The target is the Impact N-terminal domain-containing protein of Dendroctonus ponderosae, possibly one domain of it: MIVESRNLNQENQPNGTNSTYLMMTESKKSNLDVVHGPTITERKSTFQGHVCRVTEVSQVEEFLADLTGRNKIANAKHNILAYRIGSDKFKIIEGFDSDGEKRGAEPVMHLLRVLDLTNVAVVVTRWYGGIFLRSDRYKCIRTAAQHALIAGGFIKE

The starting design is a 65-residue minibinder: QIFLSYRTIPLDDGSEIYEAIISKEGTKPYFEKFKSDEDDDDEDDEDNFDEEDFLMLLLLMIEVL

Structure prediction before any mutation:
């Protein structure tokens, strides 16, 4: 009774991952091909999309780790994530994280869905400029994602 | 032409549900709802989500379709 239930033993990746291995995974140089889109500036706020081809959720985690390892991106106000992974339309895994920009991932996810894009992850980074954009910020988020998808070769101009 | 039908439903905890149906002539209607957060004391915080934001998201959804 005592120890068994407290150890995260369950199914959960019993892992036994030692500190050396953990350090390797955290600092591992990514083989991912990350493409950064052009920046958009609106009333002093700056938006930039980033895209990466991914085939499994662990690669999305690597993508985020790569981005947030960069000081400028890590210090942005929001890093909004959306991704779709799948080999056919019956087995699609979707995920998102608005990172404090309430419902900010929805325009990005909708864009991926309407364009029927899979095996792709998008992050939209926003640096707050001190002037409220109100609802216009959602247009900026979508546009930054769209520009990054074009730059990454996922859609044509 | 864009058709918008919209209503607000108050809840017991003081929050509200916003329901909207938006469609473009010749396309299938898109239905969406969201629950407002009345406990947010800082309306000046752009991270808040209000009715204007909800309507903008609806417009972006129909525009891409």
């Amino acid at each position: 009774m005592i120890v068994e239930s407290r150890n995260l033993n369950q199914e959960n990746q019993p892992n036994g991952t030692n500190s050396t291995y953990l350090m390797m995974t955290e600092s591992k140089k990514s083989n991912l091909d990350v493409v950064h889109g052009p920046t958009i500036t609106e009333r002093k706020s700056t938006f930039q999309g980033h895209v990466c081809r991914v085939t499994e959720v662990s690669q999305v985690e690597e993508f985020l780790a790569d981005l947030t390892g960069r000081n400028k991106i890590a210090n942005a106000k929001h890093n909004i994530l959306a991704y779709r992974i799948g080999s056919d339309k019956f087995k699609i895994i979707e995920g998102f994280d608005s990172d404090g920009e309430k419902r900010g991932a929805e325009p990005v996810m909708h864009l991926l869905r309407v364009l029927d894009l899979t095996n792709v992850a998008v992050v939209v980074t926003r640096w707050y400029g001190g002037i409220f954009l109100r609802s216009d910020r959602y247009k900026c988020i979508r546009t930054a994602a769209q520009h990054a998808l074009i730059a990454g070769g996922f859609i044509k101009e | 032409q864009i058709f918008l039908s919209y209503r607000t439903i108050p809840l017991d905890d003081g929050s509200e549900i916003y329901e909207a149906i938006i469609s473009k002539e010749g396309t299938k209607p898109y239905f969406e709802k969201f629950k407002s957060d009345e406990d947010d004391d800082d309306e000046d915080d752009e991270d808040n989500f209000d009715e204007e934001d909800f309507l903008m998201l609806l417009l972006l959804m129909i525009e891409v379709l």

The target site is largely helical. Pro107, His110, Leu111, Val114 and Tyr138 offer packing surfaces among basic residues such as Lys102, Arg103, Arg134, Arg137 and Arg142. The binder meets it mainly with an acidic loop, a helix and a short tail. Residues numbered above 65 are always the target's. All structures and changes in binding here are computed predictions, not measurements.

## Trial 1: Positions 44 and 57

If the binder receives Asp44→Phe and Leu57→Val, it is predicted to bind much less strongly. Helix residue Leu57 rests against the target's Arg103, Pro107 and Tyr138, whereas loop residue Asp44 only grazes Phe132. The variant cannot be placed reliably. Shorter, branched valine may fill leucine's space poorly, though either replacement could be responsible. The start remains the working design.

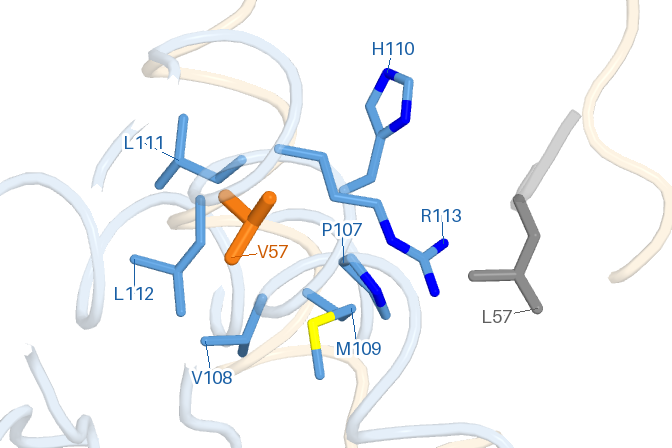
Leu57→Val on the earlier pose near Pro107 and His110, with the old side chain gray, the new orange and target residues blue. Each close-up shows one of several predicted models, with close polar atoms joined by dashes; some don't hold up in repeat predictions, and the text doesn't count them.

## Trial 2: Positions 32 and 64

Versus the working design, Glu32→Pro with Val64→Gly binds worse in the model and is dropped. Glu32 forms a salt bridge with Arg103, and Val64 in the tail touches His110, Val114 and Arg142. No dependable pose emerges; proline may disrupt the third strand, or glycine may loosen the tail.

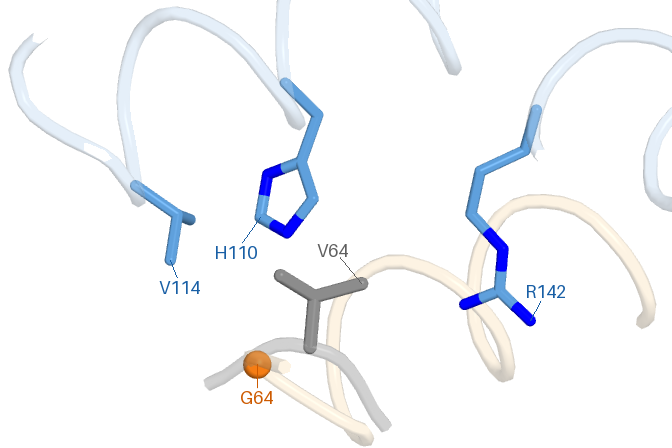
Val64→Gly beside target His110, Val114 and Arg142.

## Trial 3: Positions 16 and 47

With Glu16→Tyr and Asp47→Glu, the modelled binder appears to bind more tightly, and both are kept. Position 16 has no lasting target contact. Loop residue 47 trades Lys77 and His78 for salt bridges to Arg126 and Arg137, packing against Phe132 and hydrogen bonds to the backbone of Leu133 and Arg134. Glutamate's extra reach may help, although it partly takes over contacts from the binder's Glu46.

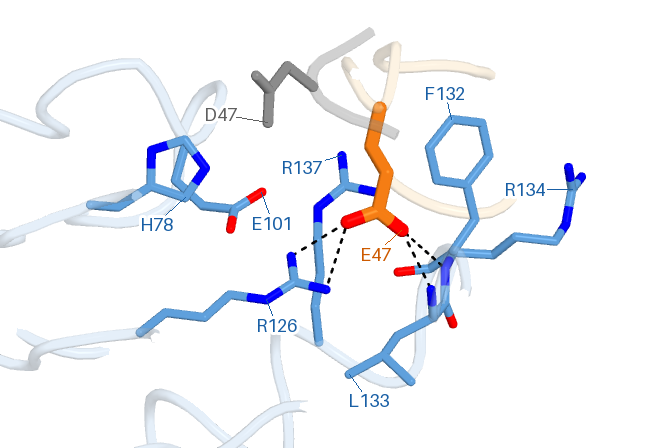
Asp47→Glu among target His78, Arg126, Phe132 and Arg137.

## Trial 4: Positions 53 and 54

For Asp53→Glu with Phe54→Met, the predicted effect on binding is strongly unfavorable, and neither stays. From the helix, Asp53 pairs with Arg137, hydrogen-bonds to the Ser135 backbone and touches Tyr138; Phe54 merely brushes Arg103. The variant has no reliable pose, but a longer acid might overshoot aspartate's closely arranged partners.

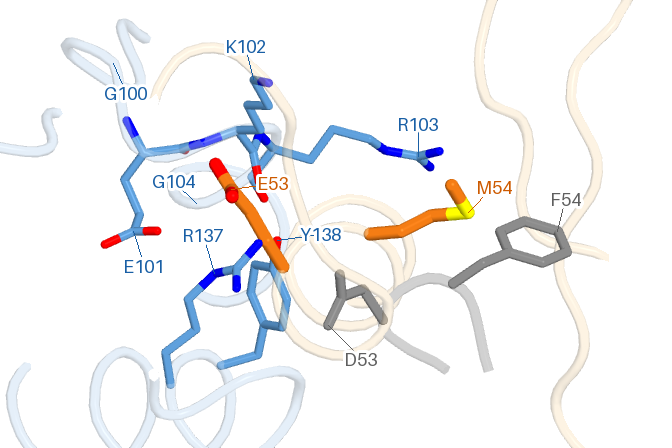
Asp53→Glu and Phe54→Met on the earlier pose, near target Arg103, Arg137 and Tyr138.

## Trial 5: Positions 15, 32, 35 and 61

Together, Ser15→Thr, Glu32→Val, Lys35→Glu and Met61→Phe are expected to make the binder more potent, and all carry forward. Phe61 keeps methionine's packing against His110 and adds Glu106. In the strands, Thr15 makes no stable contact, Val32 gives up the Arg103 salt bridge and Glu35 grazes Arg103. The binder's Tyr30 now reaches His110, and Phe34 reaches Arg103 and Glu106. Broader aromatic packing plausibly helps, but no single replacement can be credited.

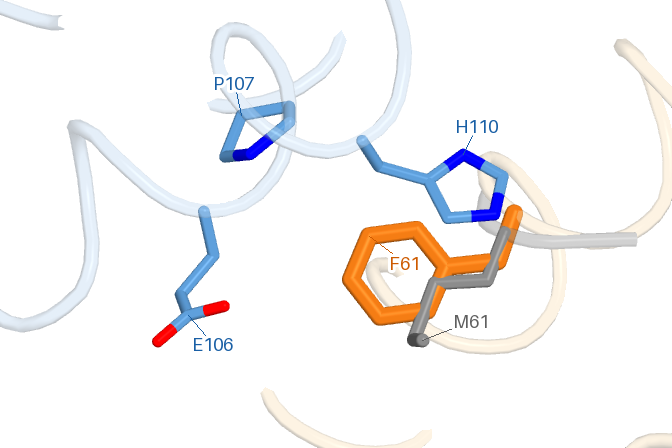
Met61→Phe beside target Glu106, Pro107 and His110.

## Trial 6: Position 61

Within the binder, Phe61→Pro greatly decreases predicted affinity and is discarded. The ring lying against Glu106 and His110 disappears, and no trustworthy pose remains. Proline, lacking a backbone amide hydrogen, may also distort the helix.

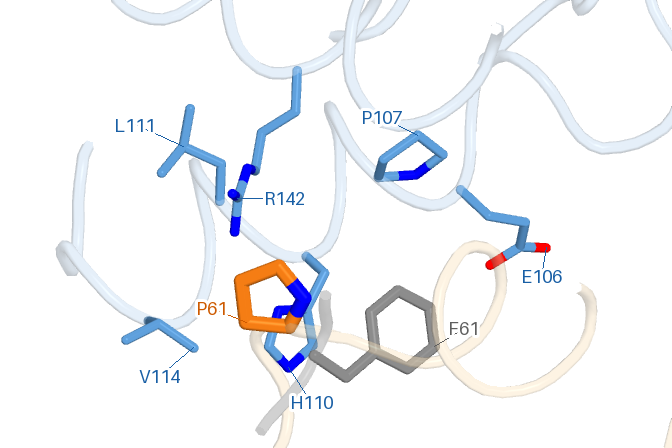
Phe61→Pro on the earlier pose, near target Glu106 and His110.

## Trial 7: Positions 59 and 64

If the binder takes Leu59→Lys and Val64→Pro, it is predicted to bind more strongly; both join the working design. Their own contacts do not explain this: helix position 59, previously free, puts a like charge near Lys139, and Pro64 loses valine's contact with Val114. Proline may instead shape the tail, since Leu65 now reaches Leu111 and the Phe61 backbone hydrogen-bonds to His110.

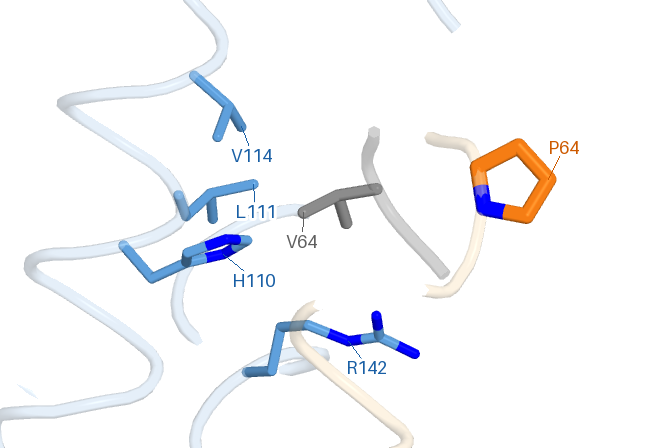
Val64→Pro near target His110, Leu111, Val114 and Arg142.

## Trial 8: Positions 22 and 56

Compared with the working design, Ile22→Leu with Met56→Glu is computed to bind worse and is set aside. Strand position 22 stays off the interface. Met56 in the helix lies against Ser135, Tyr138 and Lys139, while glutamate keeps only Ser135 and the binder shifts. This spot may prefer a nonpolar side chain despite the positive charge nearby.

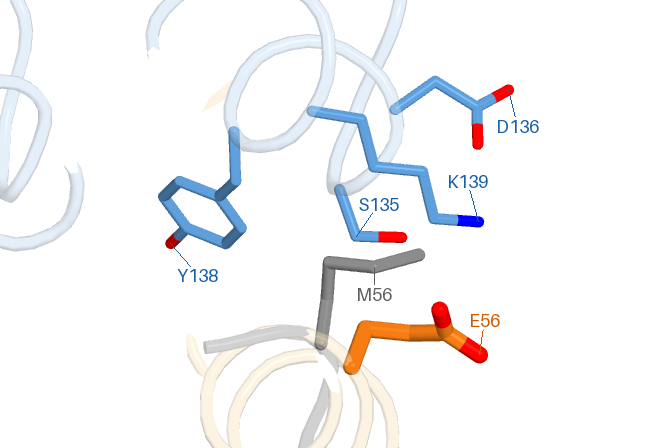
Met56→Glu beside target Ser135, Asp136, Tyr138 and Lys139.

## Trial 9: Position 1

With Gln1→Glu, the modelled binder appears to bind about as tightly. Neither residue at this terminus holds a target contact, and Gln1 stays.

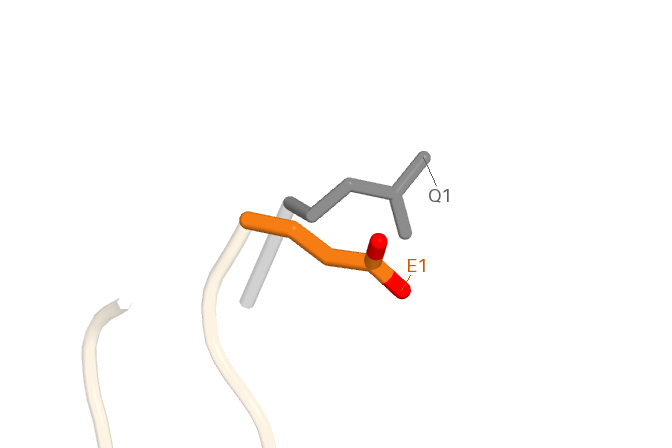
Gln1→Glu, with no target residue close enough to draw.

## Trial 10: Positions 61 and 63

For Phe61→Tyr with Glu63→Gln, the computed verdict is unfavorable, and neither is kept. Tyr61 still touches His110 but hydrogen-bonds to Glu106 instead of packing against it. In the tail, Gln63 reduces the Arg142 salt bridge to a hydrogen bond. Either the added hydroxyl or the lost charge could be costly.

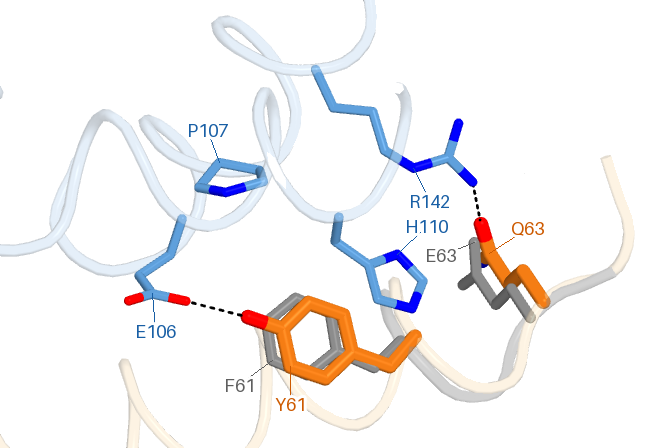
Phe61→Tyr and Glu63→Gln near target Glu106, His110 and Arg142.

## Trial 11: Position 5

Ser5→Thr is expected to leave the binder about equally potent. This first-strand position engages the target neither before nor after, and serine is retained.

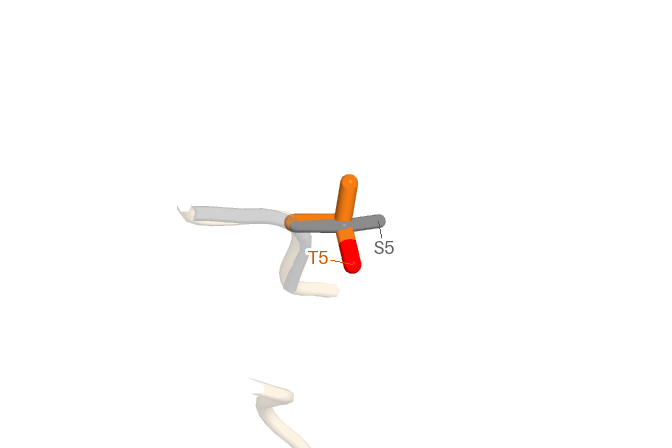
Ser5→Thr, with no target residue within drawing range.

## Trial 12: Positions 44 and 52

Within the binder, Asp44→Asn with Glu52→Asp hardly alters predicted affinity and is not adopted. Position 44 still grazes Phe132. In the helix, shorter Asp52 loses glutamate's salt bridge to Arg134 and hydrogen bond to Ser135, suggesting that these contacts are dispensable here.

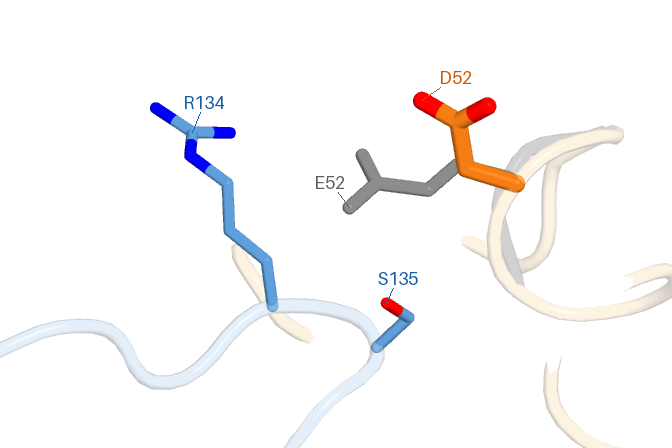
Glu52→Asp beside target Arg134 and Ser135.

## Trial 13: Position 61

If the binder carries Phe61→Leu, it is predicted to bind less strongly, so Phe61 stays. Leucine keeps the His110 contacts but misses Glu106, and the binder's Tyr30 loses His110 and Arg113. This lone replacement suggests that hydrophobicity is not enough: the broad ring may both cover the target and support Tyr30.

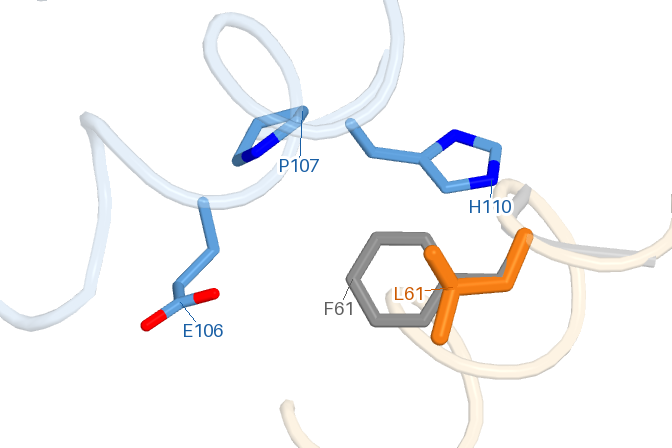
Phe61→Leu beside target Glu106, Pro107 and His110.

## Trial 14: Positions 5, 6, 23 and 56

Against the working design, the combination of Ser5→Thr, Tyr6→Lys, Ser23→Tyr and Met56→Glu binds worse in the model and is dropped. The three strand positions have no lasting target contacts, while Glu56 again loses Tyr138 and Lys139. That repetition points toward position 56, although the strand replacements could affect the fold.

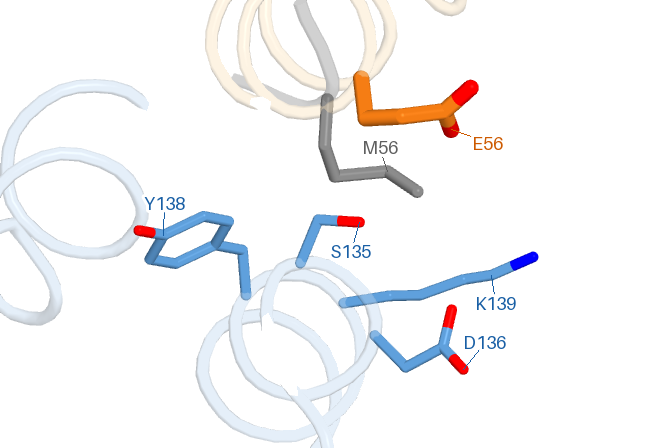
Met56→Glu near target Ser135, Tyr138 and Lys139.

## Trial 15: Positions 52 and 61

With Glu52→His and Phe61→Met, the modelled binder appears to bind less tightly, and neither carries forward. His52 loses the Arg134 salt bridge and only skims Ser135. Met61 misses Glu106, and Tyr30 leaves His110, as with leucine. Since losing that bridge is tolerated in trial 12, the missing phenyl ring seems the likelier cause.

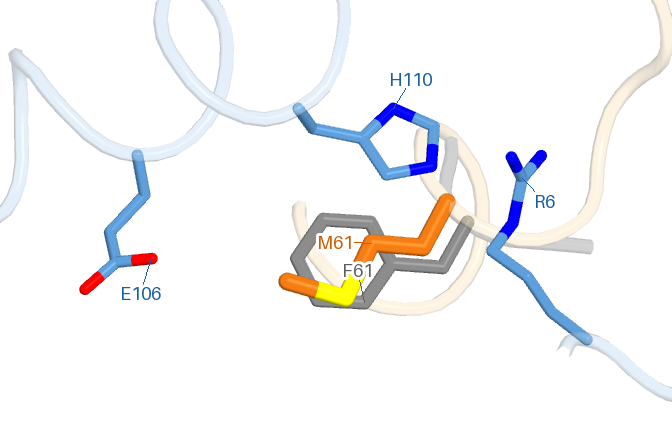
Phe61→Met near target Arg6, Glu106 and His110, with the old binder laid onto the new pose.

## Trial 16: Positions 56 and 57

For Met56→Tyr with Leu57→Arg, the prediction is strongly unfavorable, and both are rejected. The original residues both touch Tyr138, and Leu57 also meets Glu106 and Pro107. Without a reliable new pose the cause is uncertain, but a bulky ring and a buried charge could each disturb this helix face.

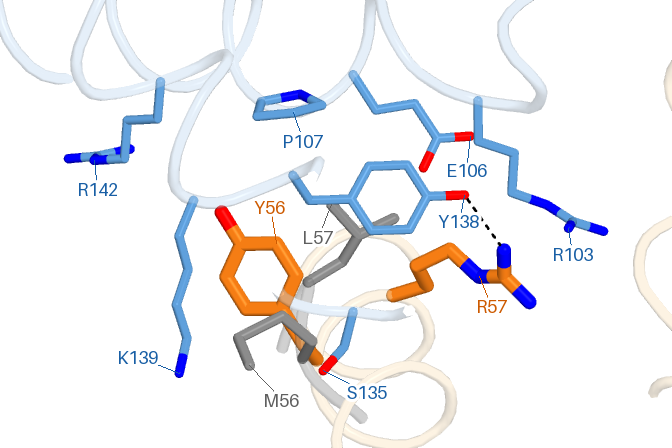
Met56→Tyr and Leu57→Arg among target Arg103, Pro107, Tyr138 and Lys139.

## Trial 17: Positions 60 and 61

Leu60→Asn with Phe61→Gln is expected to render the binder far less potent, and neither stays. Leu60 nestles against Tyr138, Lys139 and Arg142, while Phe61 covers Glu106 and His110. The variant finds no convincing placement; polar amides probably substitute poorly for this nonpolar surface.

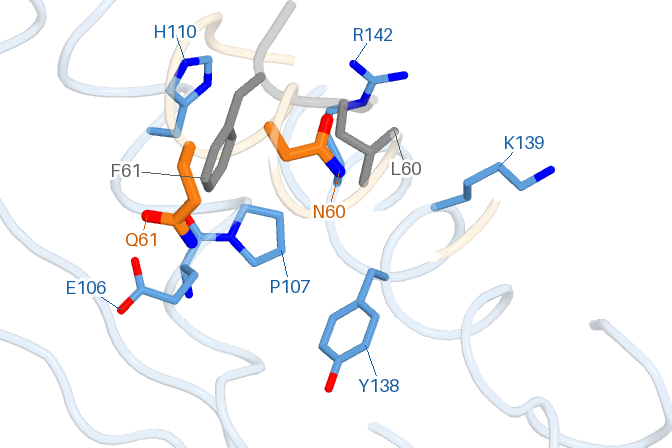
Leu60→Asn and Phe61→Gln on the earlier pose, near target His110, Tyr138 and Arg142.

## Trial 18: Position 8

Within the binder, Thr8→Ile increases predicted affinity and is kept. Neither residue holds a target contact, and some contacts elsewhere lapse, including Leu65 against Val114, so the interface does not explain the gain. Isoleucine might stabilize the first strand.

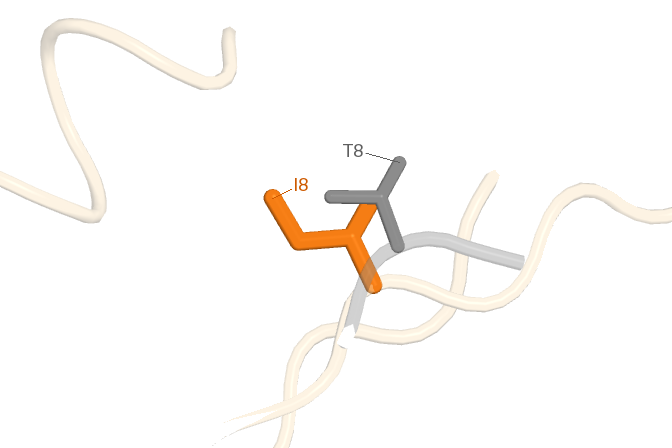
Thr8→Ile, with no target residue near enough to show.

## Trial 19: Positions 56 and 64

If the binder receives Met56→Glu and Pro64→Val, it is predicted to bind much less strongly, and both are discarded. Position 56 touches Ser135 either way, and Val64 regains His110, Val114 and Arg142. Yet the binder shifts, separating Phe49 from Tyr138 and Glu52 from its Arg134 and Ser135 bonds. Local gains apparently cannot offset the wider disturbance.

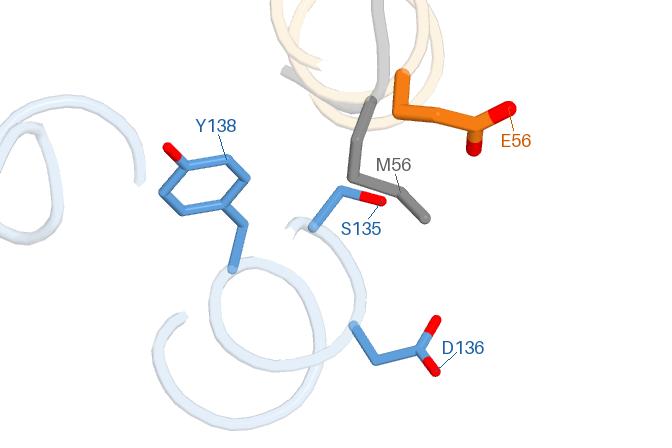
Met56→Glu beside target Ser135, Asp136 and Tyr138.

## The resulting design

The best design comes from trial 18 and is predicted to bind far better than the start: QIFLSYRIIPLDDGTYIYEAIISKEGTKPYFVKFESDEDDDDEDDEENFDEEDFLMLLKLFIEPL

It carries Thr8→Ile, Ser15→Thr, Glu16→Tyr, Glu32→Val, Lys35→Glu, Asp47→Glu, Leu59→Lys, Met61→Phe and Val64→Pro. Its interface is confidently modelled, although Glu47 no longer holds its earlier salt bridges.

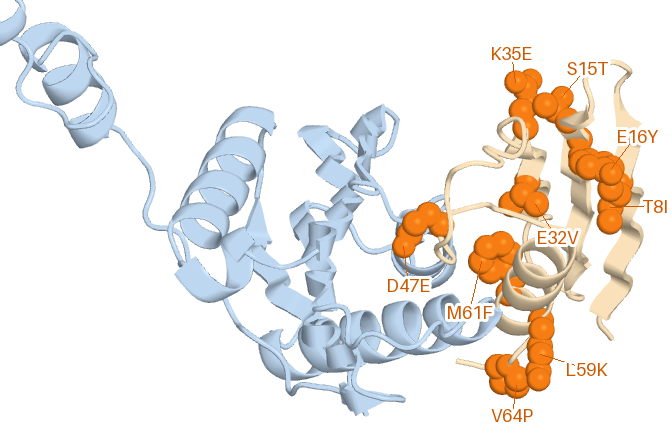
The final complex, target pale blue and binder pale orange, with changed side chains as orange spheres.

## What the target wants

The predictions favor a nonpolar helix face, with the binder's Met56 at Ser135, Leu57 and Leu60 around Tyr138, and Phe61 across Glu106 and His110. The evidence is cleanest for phenylalanine at 61, since the others change only in combinations. The binder's aromatic Tyr30, Phe34 and Phe49 extend this surface, and Leu65, following Pro64, reaches Leu111 and Leu115.

Around that core, the favored design pairs acids with target arginines: Asp53 with Arg137, Glu63 with Arg142 and, less critically, Glu52 with Arg134. The predictions argue against proline or nonaromatic residues at 61 and, more tentatively, against lengthening Asp53, shortening Leu57 or putting charged or polar side chains at 56, 57, 60 and 61.